The most distinctive residue at this site on mannose-1-phosphate guanylyltransferase RfbM, from Planctomycetota, is a loop histidine, whose ring offers both a packing surface and hydrogen bonds. The binder is a 63-residue minibinder with two helices. Every structure and binding effect here is a model's prediction, not a measurement.

Target (possibly one domain of the protein): MKVQHFEQSAANAVHMEGATGCQVRQLINDKDGAPNFAMRQFEVAPGGHTPKHHHPYEHEVYVIAGNGVVLEGDQPREIKAGDVVYVAPDEVHQFQNVGASPLKFLCLVPNAANNAQFVAKPECAE

Starting binder: SNMTLREIYRLWLRMYDASMAEIRRMRASGRASEADIRRFKRWYERVNAAIWRRWRALRAAQQ

Co-folded model of the target and the binder:
Amino acid sequence: MKVQHFEQSAANAVHMEGATGCQVRQLINDKDGAPNFAMRQFEVAPGGHTPKHHHPYEHEVYVIAGNGVVLEGDQPREIKAGDVVYVAPDEVHQFQNVGASPLKFLCLVPNAANNAQFVAKPECAE
Amino acid sequence: SNMTLREIYRLWLRMYDASMAEIRRMRASGRASEADIRRFKRWYERVNAAIWRRWRALRAAQQ
Repeated sequence: MKVQHFEQSAANAVHMEGATGCQVRQLINDKDGAPNFAMRQFEVAPGGHTPKHHHPYEHEVYVIAGNGVVLEGDQPREIKAGDVVYVAPDEVHQFQNVGASPLKFLCLVPNAANNAQFVAKPECAE
Repeated sequence: SNMTLREIYRLWLRMYDASMAEIRRMRASGRASEADIRRFKRWYERVNAAIWRRWRALRAAQQ
């Protein structure tokens, strides 16, 4: 059994092209013996955003704190603490912090996808 | 002019897409240094911050 405060998991900068002001904490994953899902916590600084991208796996997202927008097609969808977001496989998505405080969310993906996410292709890459 | 929140967001999307395309072009040319790319990214970050300041100001004025 693993019980720890999330701050004990290191916050690492997201060094993907098209990301600004993003950090990720690996909270629970296959290194803990979890066989199916990786739980990560993202923090996006004010004015920050994730890359605009897609990949062959889903995201399940729970917004912990702050305000932002998520890209749906070419439309912004406003999100706030307590909202949930499902991103289908291959759906183009991008999260932006349009507020003045940190945007924090949990993001769950299949374990296999967790290792591949930091090499995910940009929307226009082959 | 009186841009809507949606119009500001779409402006940002065009700026983002154009910026990513420019970075790809710079890398593909073989003539851009890493310092050139870092300089472009710093410019992008300034423009990004300015657009979101405008978005936040308009959002606050509508509340």

That histidine is the target's H49, and the binder's W12, Y16 and Y44 gather around it. Helix 1 also reaches the target's V69, L71 and Q96, while helix 2 lies over its V98. Salt bridges run to the target's E17, K52 and E78. The starting binder is the current lead until a mutant outranks it.

## Mutant 1

With W to N at position 12 and R to Y at position 59, computed binding goes down. In helix 1, W12 packs against the target's H49, Q94 and Q96; in helix 2, R59 pairs with its E78. The mutant has no reliable pose, but losing either the large ring or the charge could explain the drop.

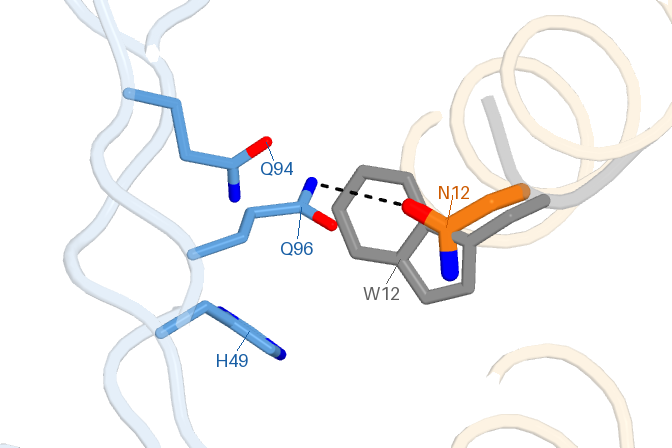
W to N at position 12 beside target H49, Q94 and Q96, with the old side chain gray, the new one orange and target residues blue. These views use one predicted model apiece and draw its polar contacts as dashes; the description keeps to bonds found in a majority of the models.

## Mutant 2

M to S at position 20 plus K to N at position 41 is predicted to bind worse. The binder's M20 rests on target G18, and its K41 forms a salt bridge with target E17. Both replacements are shorter and uncharged, which probably loosens the hold on that loop, though their placement is uncertain.

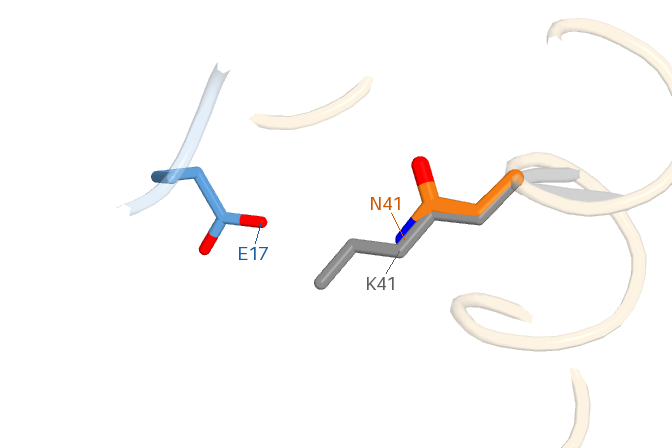
K to N at position 41 near target E17, overlaid on the earlier pose.

## Mutant 3

The calculation favors W to Y at position 12 together with R to D at position 56. Tyrosine keeps the packing on target H49, Q94 and Q96 and adds a hydrogen bond to Q94, as suits a polar ring on a polar patch. In helix 2, D56 only grazes target V98, where arginine packed on V98 and G99. The contacts point toward tyrosine, but neither substitution is tested alone here. Both enter the current lead.

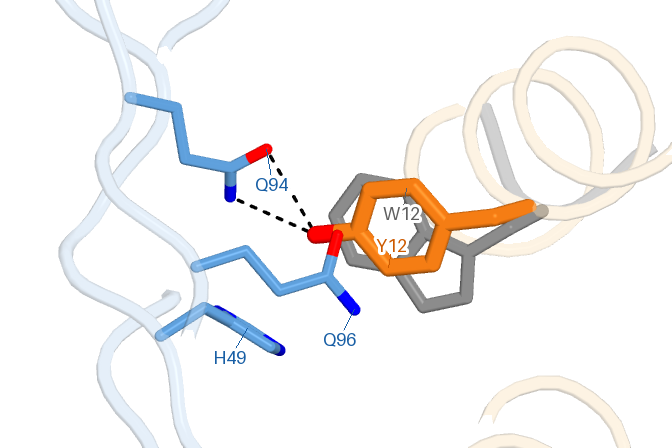
W to Y at position 12 against target H49, Q94 and Q96.

## Mutant 4

Computed binding falls sharply with L to M at position 13 and N to Y at position 48. The binder's L13 sits against target L71 and D74, and its N48 hydrogen bonds to the backbone of target G47. No trustworthy pose emerges. Methionine may fit less snugly, or tyrosine may be too bulky so near the backbone.

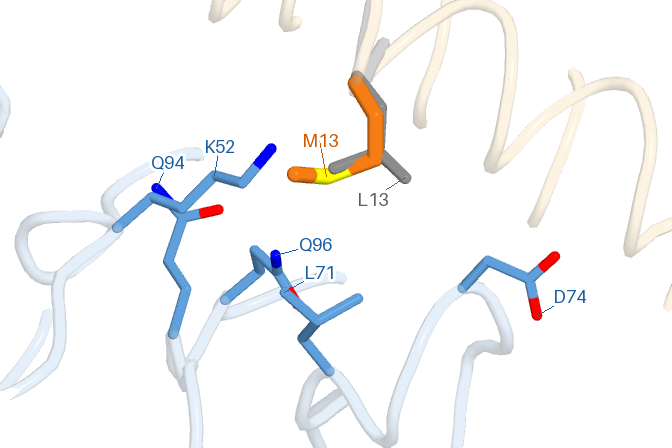
L to M at position 13 near target L71, D74 and Q94.

## Mutant 5

D to Q at position 17 with M to L at position 20 is far inferior by the score. The model cannot place it confidently. Glutamine cannot keep the binder's salt bridge to target K52, and branched leucine may lie on target G18 less easily than flexible methionine.

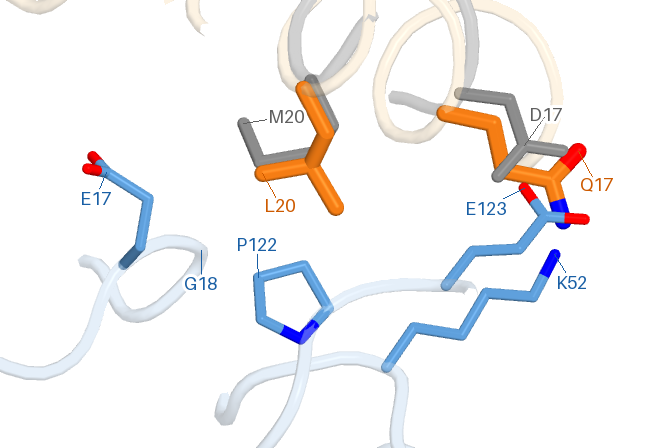
D to Q at position 17 and M to L at position 20 near target E17, G18 and K52, overlaid on the earlier pose.

## Mutant 6

Combining M to Q at position 20 with D to F at position 56 gives much worse predicted binding, and the docking becomes uncertain. Glutamine puts a polar amide where methionine covered target G18. The binder's D56 has little contact with target V98 to lose, although a bulky ring there could cause its own trouble.

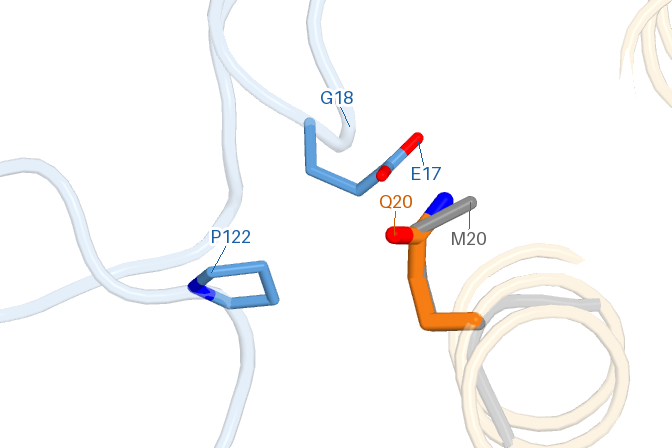
M to Q at position 20 near target E17 and G18, overlaid on the earlier pose.

## Mutant 7

L to I at position 13 and R to N at position 59 are strongly disfavored as a pair. Isoleucine branches near the backbone, which suits helices less and may spoil the fit against target L71 and D74. Asparagine lacks arginine's reach and charge for target E78. With no dependable pose, either explanation stands.

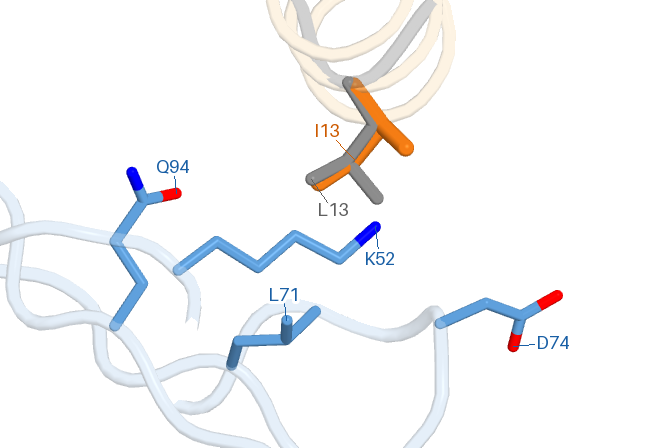
L to I at position 13 near target L71 and D74, overlaid on the earlier pose.

## Mutant 8

With Y to T at position 12 and Y to S at position 16, computed binding drops steeply. Both tyrosines pack on target H49; Y12 also hydrogen bonds to target Q94, and Y16 to the backbone of target K52. The mutant finds no convincing pose, presumably because small side chains cannot span those gaps despite keeping their hydroxyls.

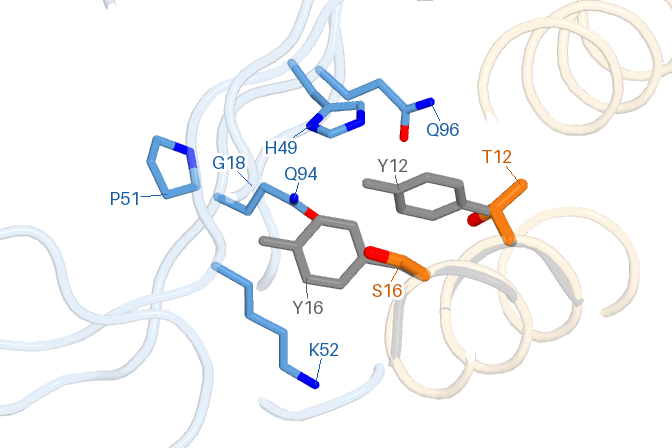
Y to T at position 12 and Y to S at position 16 near target H49, K52 and Q94, overlaid on the earlier pose.

## Mutant 9

Y to R at position 16 plus M to K at position 20 is predicted to bind far worse. The original residues cover target G18, with the tyrosine also against H49 and K52. The new arrangement is unresolved, but it removes a ring and adds positive charge that target K52 may repel.

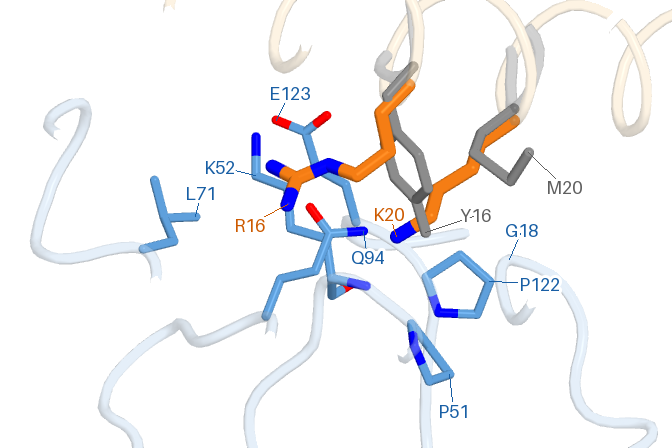
Y to R at position 16 and M to K at position 20 near target G18 and K52, overlaid on the earlier pose.

## Mutant 10

The calculation heavily disfavors R to E at position 10 with R to Q at position 27, both in helix 1. The binder's R10 just brushes target D74 and Q75, while its R27 pairs with target E17. No pose is reliable, but a lost salt bridge and a new acid near D74 are both plausible costs.

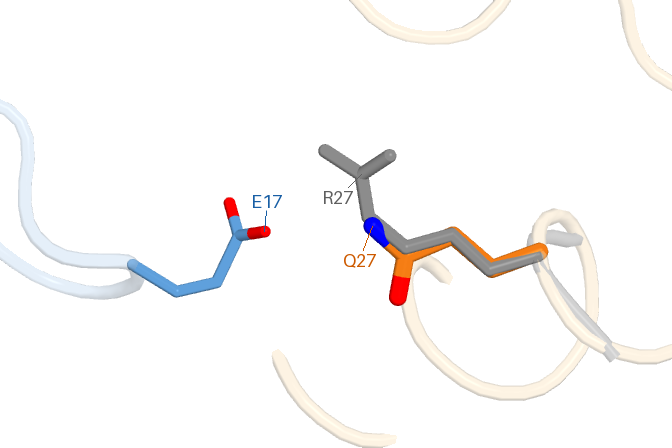
R to Q at position 27 near target E17, overlaid on the earlier pose.

## Mutant 11

For R to H at position 6 and R to E at position 59, computed binding goes down a long way. Histidine may be too short to keep the packing and hydrogen bond with target Q75, and glutamate would face like-charged target E78. Both are inferences, since the pose is uncertain.

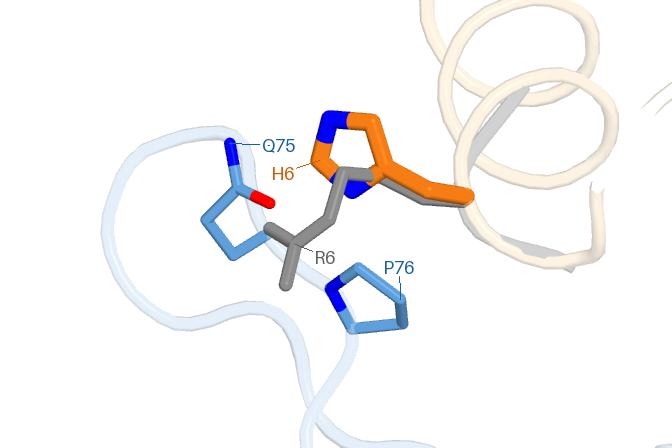
R to H at position 6 near target Q75 and P76, overlaid on the earlier pose.

## Mutant 12

L to F at position 5 with L to A at position 58 is superior by the score. In helix 1, leucine hardly reaches target E78, whereas phenylalanine packs on the nonpolar target residues V69, P76 and V98. Position 58 makes no lasting target contact either way. Meanwhile the binder's W55 loses target V69 and P76, and its Y9 loses target Q75, so the ring partly trades one set of contacts for another. Credit cannot be divided, and both substitutions join the current lead.

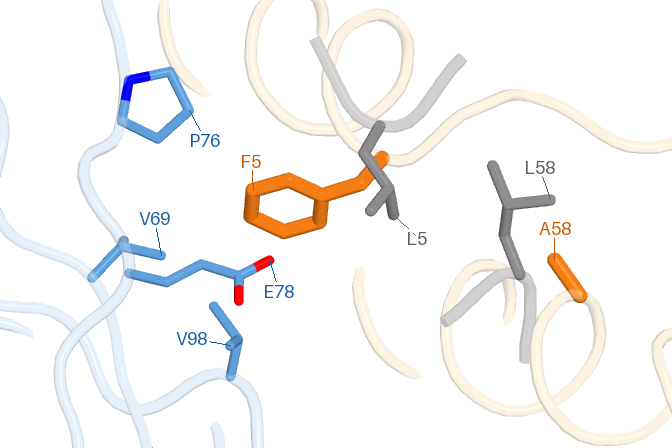
L to F at position 5 and L to A at position 58, with target V69, P76, E78 and V98.

## Mutant 13

Y to R at position 12 and I to L at position 23 together are predicted to bind much worse, with no credible pose. The binder's I23 only skims target E17. The likelier cost is losing the Y12 ring from target H49, Q94 and Q96, along with its hydrogen bond to Q94.

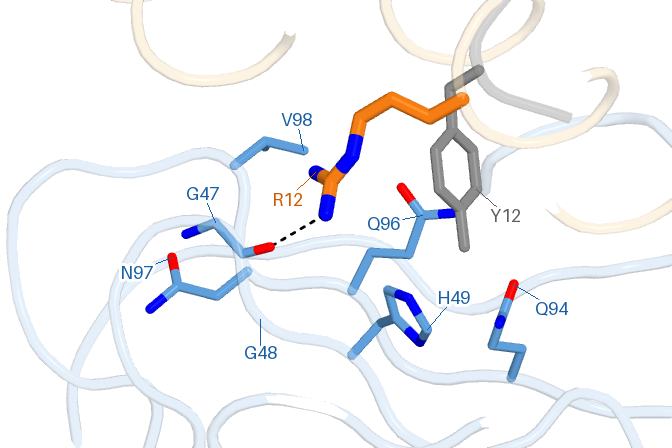
Y to R at position 12 near target H49, Q94 and Q96.

## Mutant 14

On its own, Y to H at position 44 sends computed binding sharply down. From helix 2, the tyrosine packs on and hydrogen bonds to target H49. Histidine could in principle do both, but the model finds no secure placement in this background, and the contacts do not say why.

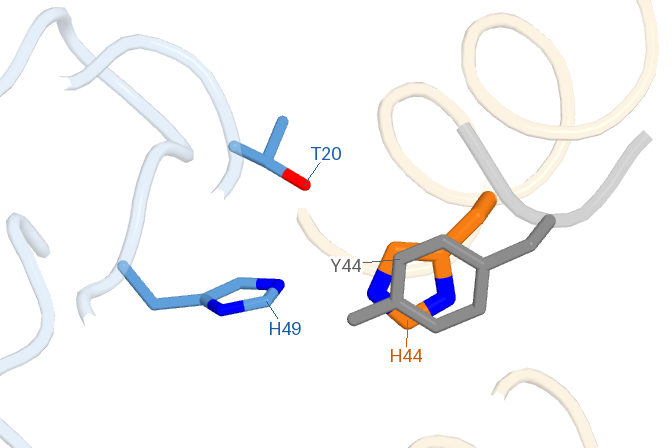
Y to H at position 44 beside target T20 and H49.

## Mutant 15

Computed binding goes up with D to R at position 56, which restores the starting residue. Either side chain makes only glancing contact with target V98. Elsewhere, the binder's Y9 gains packing on target D74 and Q75 and a hydrogen bond to Q96, while its F5 leaves target V69 and V98 and its M20 leaves target E17. The benefit may be indirect, through better seating or arginine's greater helix propensity. R56 stays in the current lead.

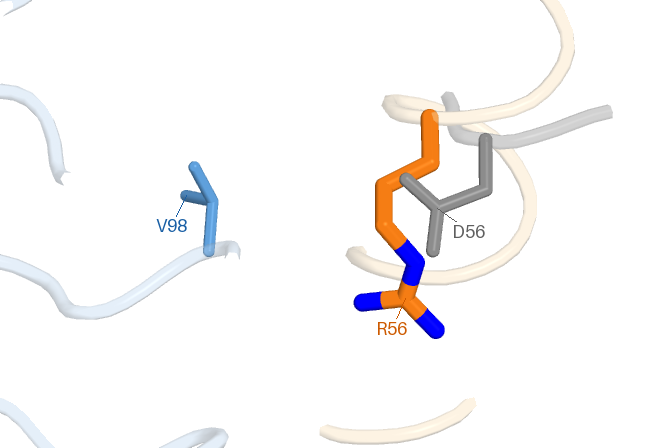
D to R at position 56 near target V98, with the old binder overlaid on the new pose.

## Mutant 16

Y to M at position 16 with Y to N at position 44 is far inferior by the score. Both rings pack on target H49. Y16 also hydrogen bonds to the backbones of target G18 and K52, and Y44 to H49 itself. The pose becomes unreliable, plausibly because neither replacement combines a flat face with a polar tip.

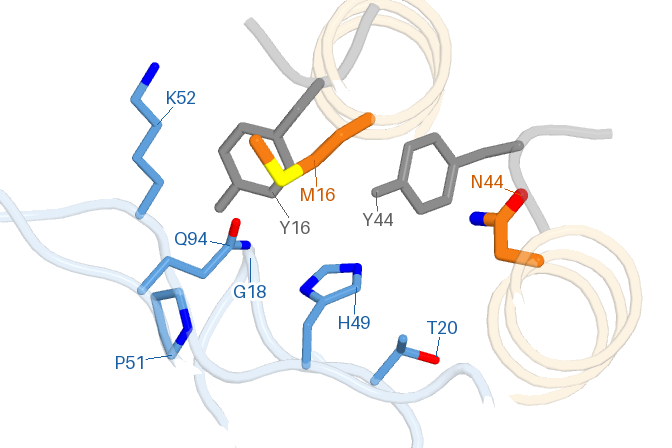
Y to M at position 16 and Y to N at position 44 around target G18, H49 and K52.

## Mutant 17

F to L at position 5 plus Y to H at position 44 is predicted to bind better. Leucine gives up phenylalanine's remaining contact, with target P76. Histidine keeps the packing and hydrogen bond to target H49 and adds packing on T20.

Around it, the binder's E45 gains a hydrogen bond to target T20, its R24 a salt bridge to target E17, and its Y16 packing on target Q94. The binder loses packing on target D74 and a hydrogen bond to the G18 backbone. The smaller ring may let helix 2 settle closer to the loop, but only in some contexts: mutant 14 has the same histidine with F5 and D56. Both substitutions pass into the current lead.

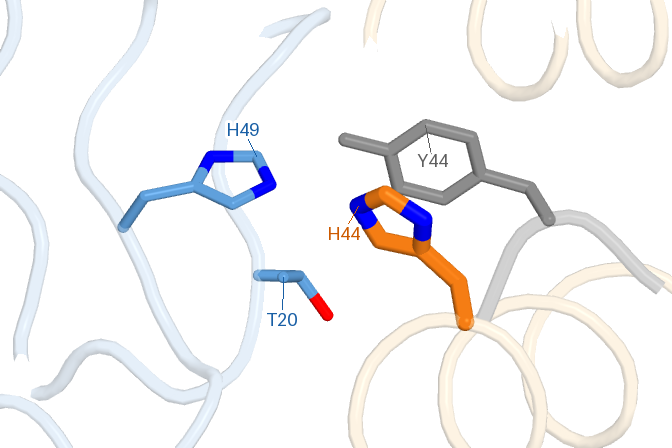
Y to H at position 44 against target T20 and H49.

## Mutant 18

The calculation disfavors M to F at position 15 combined with H to Y at position 44. Neither residue at 15, in helix 1, holds a target contact. Tyrosine retains target H49 but loses T20. The binder's R27 and K41 gain salt bridges to target E17, and its Y12 a hydrogen bond to target Q96, but its Y9 loses Q96 and its Y16 loses target Q94. This fits a preference for histidine in this background, though F15 could contribute.

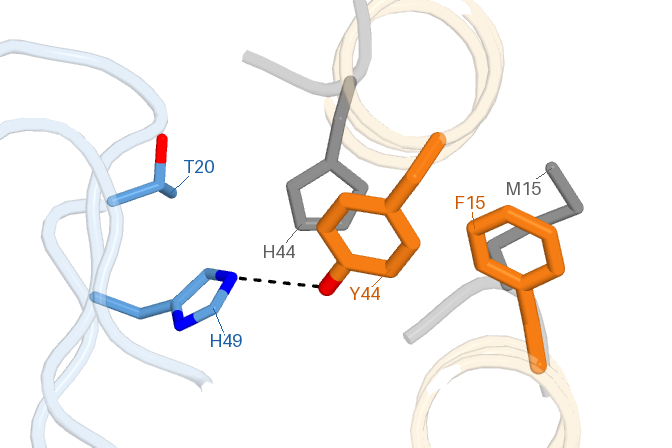
H to Y at position 44, made alongside M to F at position 15, with target T20 and H49.

## The resulting design

The best design overall is mutant 17: SNMTLREIYRLYLRMYDASMAEIRRMRASGRASEADIRRFKRWHERVNAAIWRRWRAARAAQQ

It differs from the start by W to Y at position 12, Y to H at position 44 and L to A at position 58. It is predicted to bind far better, with a confidently modelled interface.

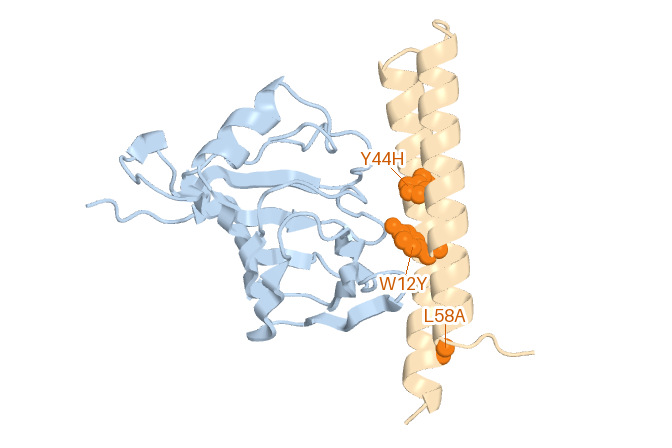
The final complex, with the target pale blue, the binder pale orange and side chains changed from the start as orange spheres.

## What this target wants

The predictions favor rings with hydrogen-bonding groups around target H49: tyrosine at binder positions 12 and 16, and histidine at 44 when L5 and R56 accompany it. Along the target's strands, the binder's Y9 and L13 cover L71, while its W52 and W55 cover V98. Y9 and both tryptophans are never substituted, so their value is inferred from contacts alone.

Toward the edges, the favored design keeps methionine at 20 over target G18, asparagine at 48 for the target G47 backbone and glutamate at 45 for target T20. Arginines at 6, 24, 56 and 59 reach target Q75, E17, the V98 backbone and E78, respectively.

The calculations argue against small or nonaromatic side chains at 12, 16 and 44, replacing L13 or M20, and removing charges that complement target E17, K52 or E78. Most of that evidence comes from paired substitutions with uncertain poses, so it is weaker for any single position.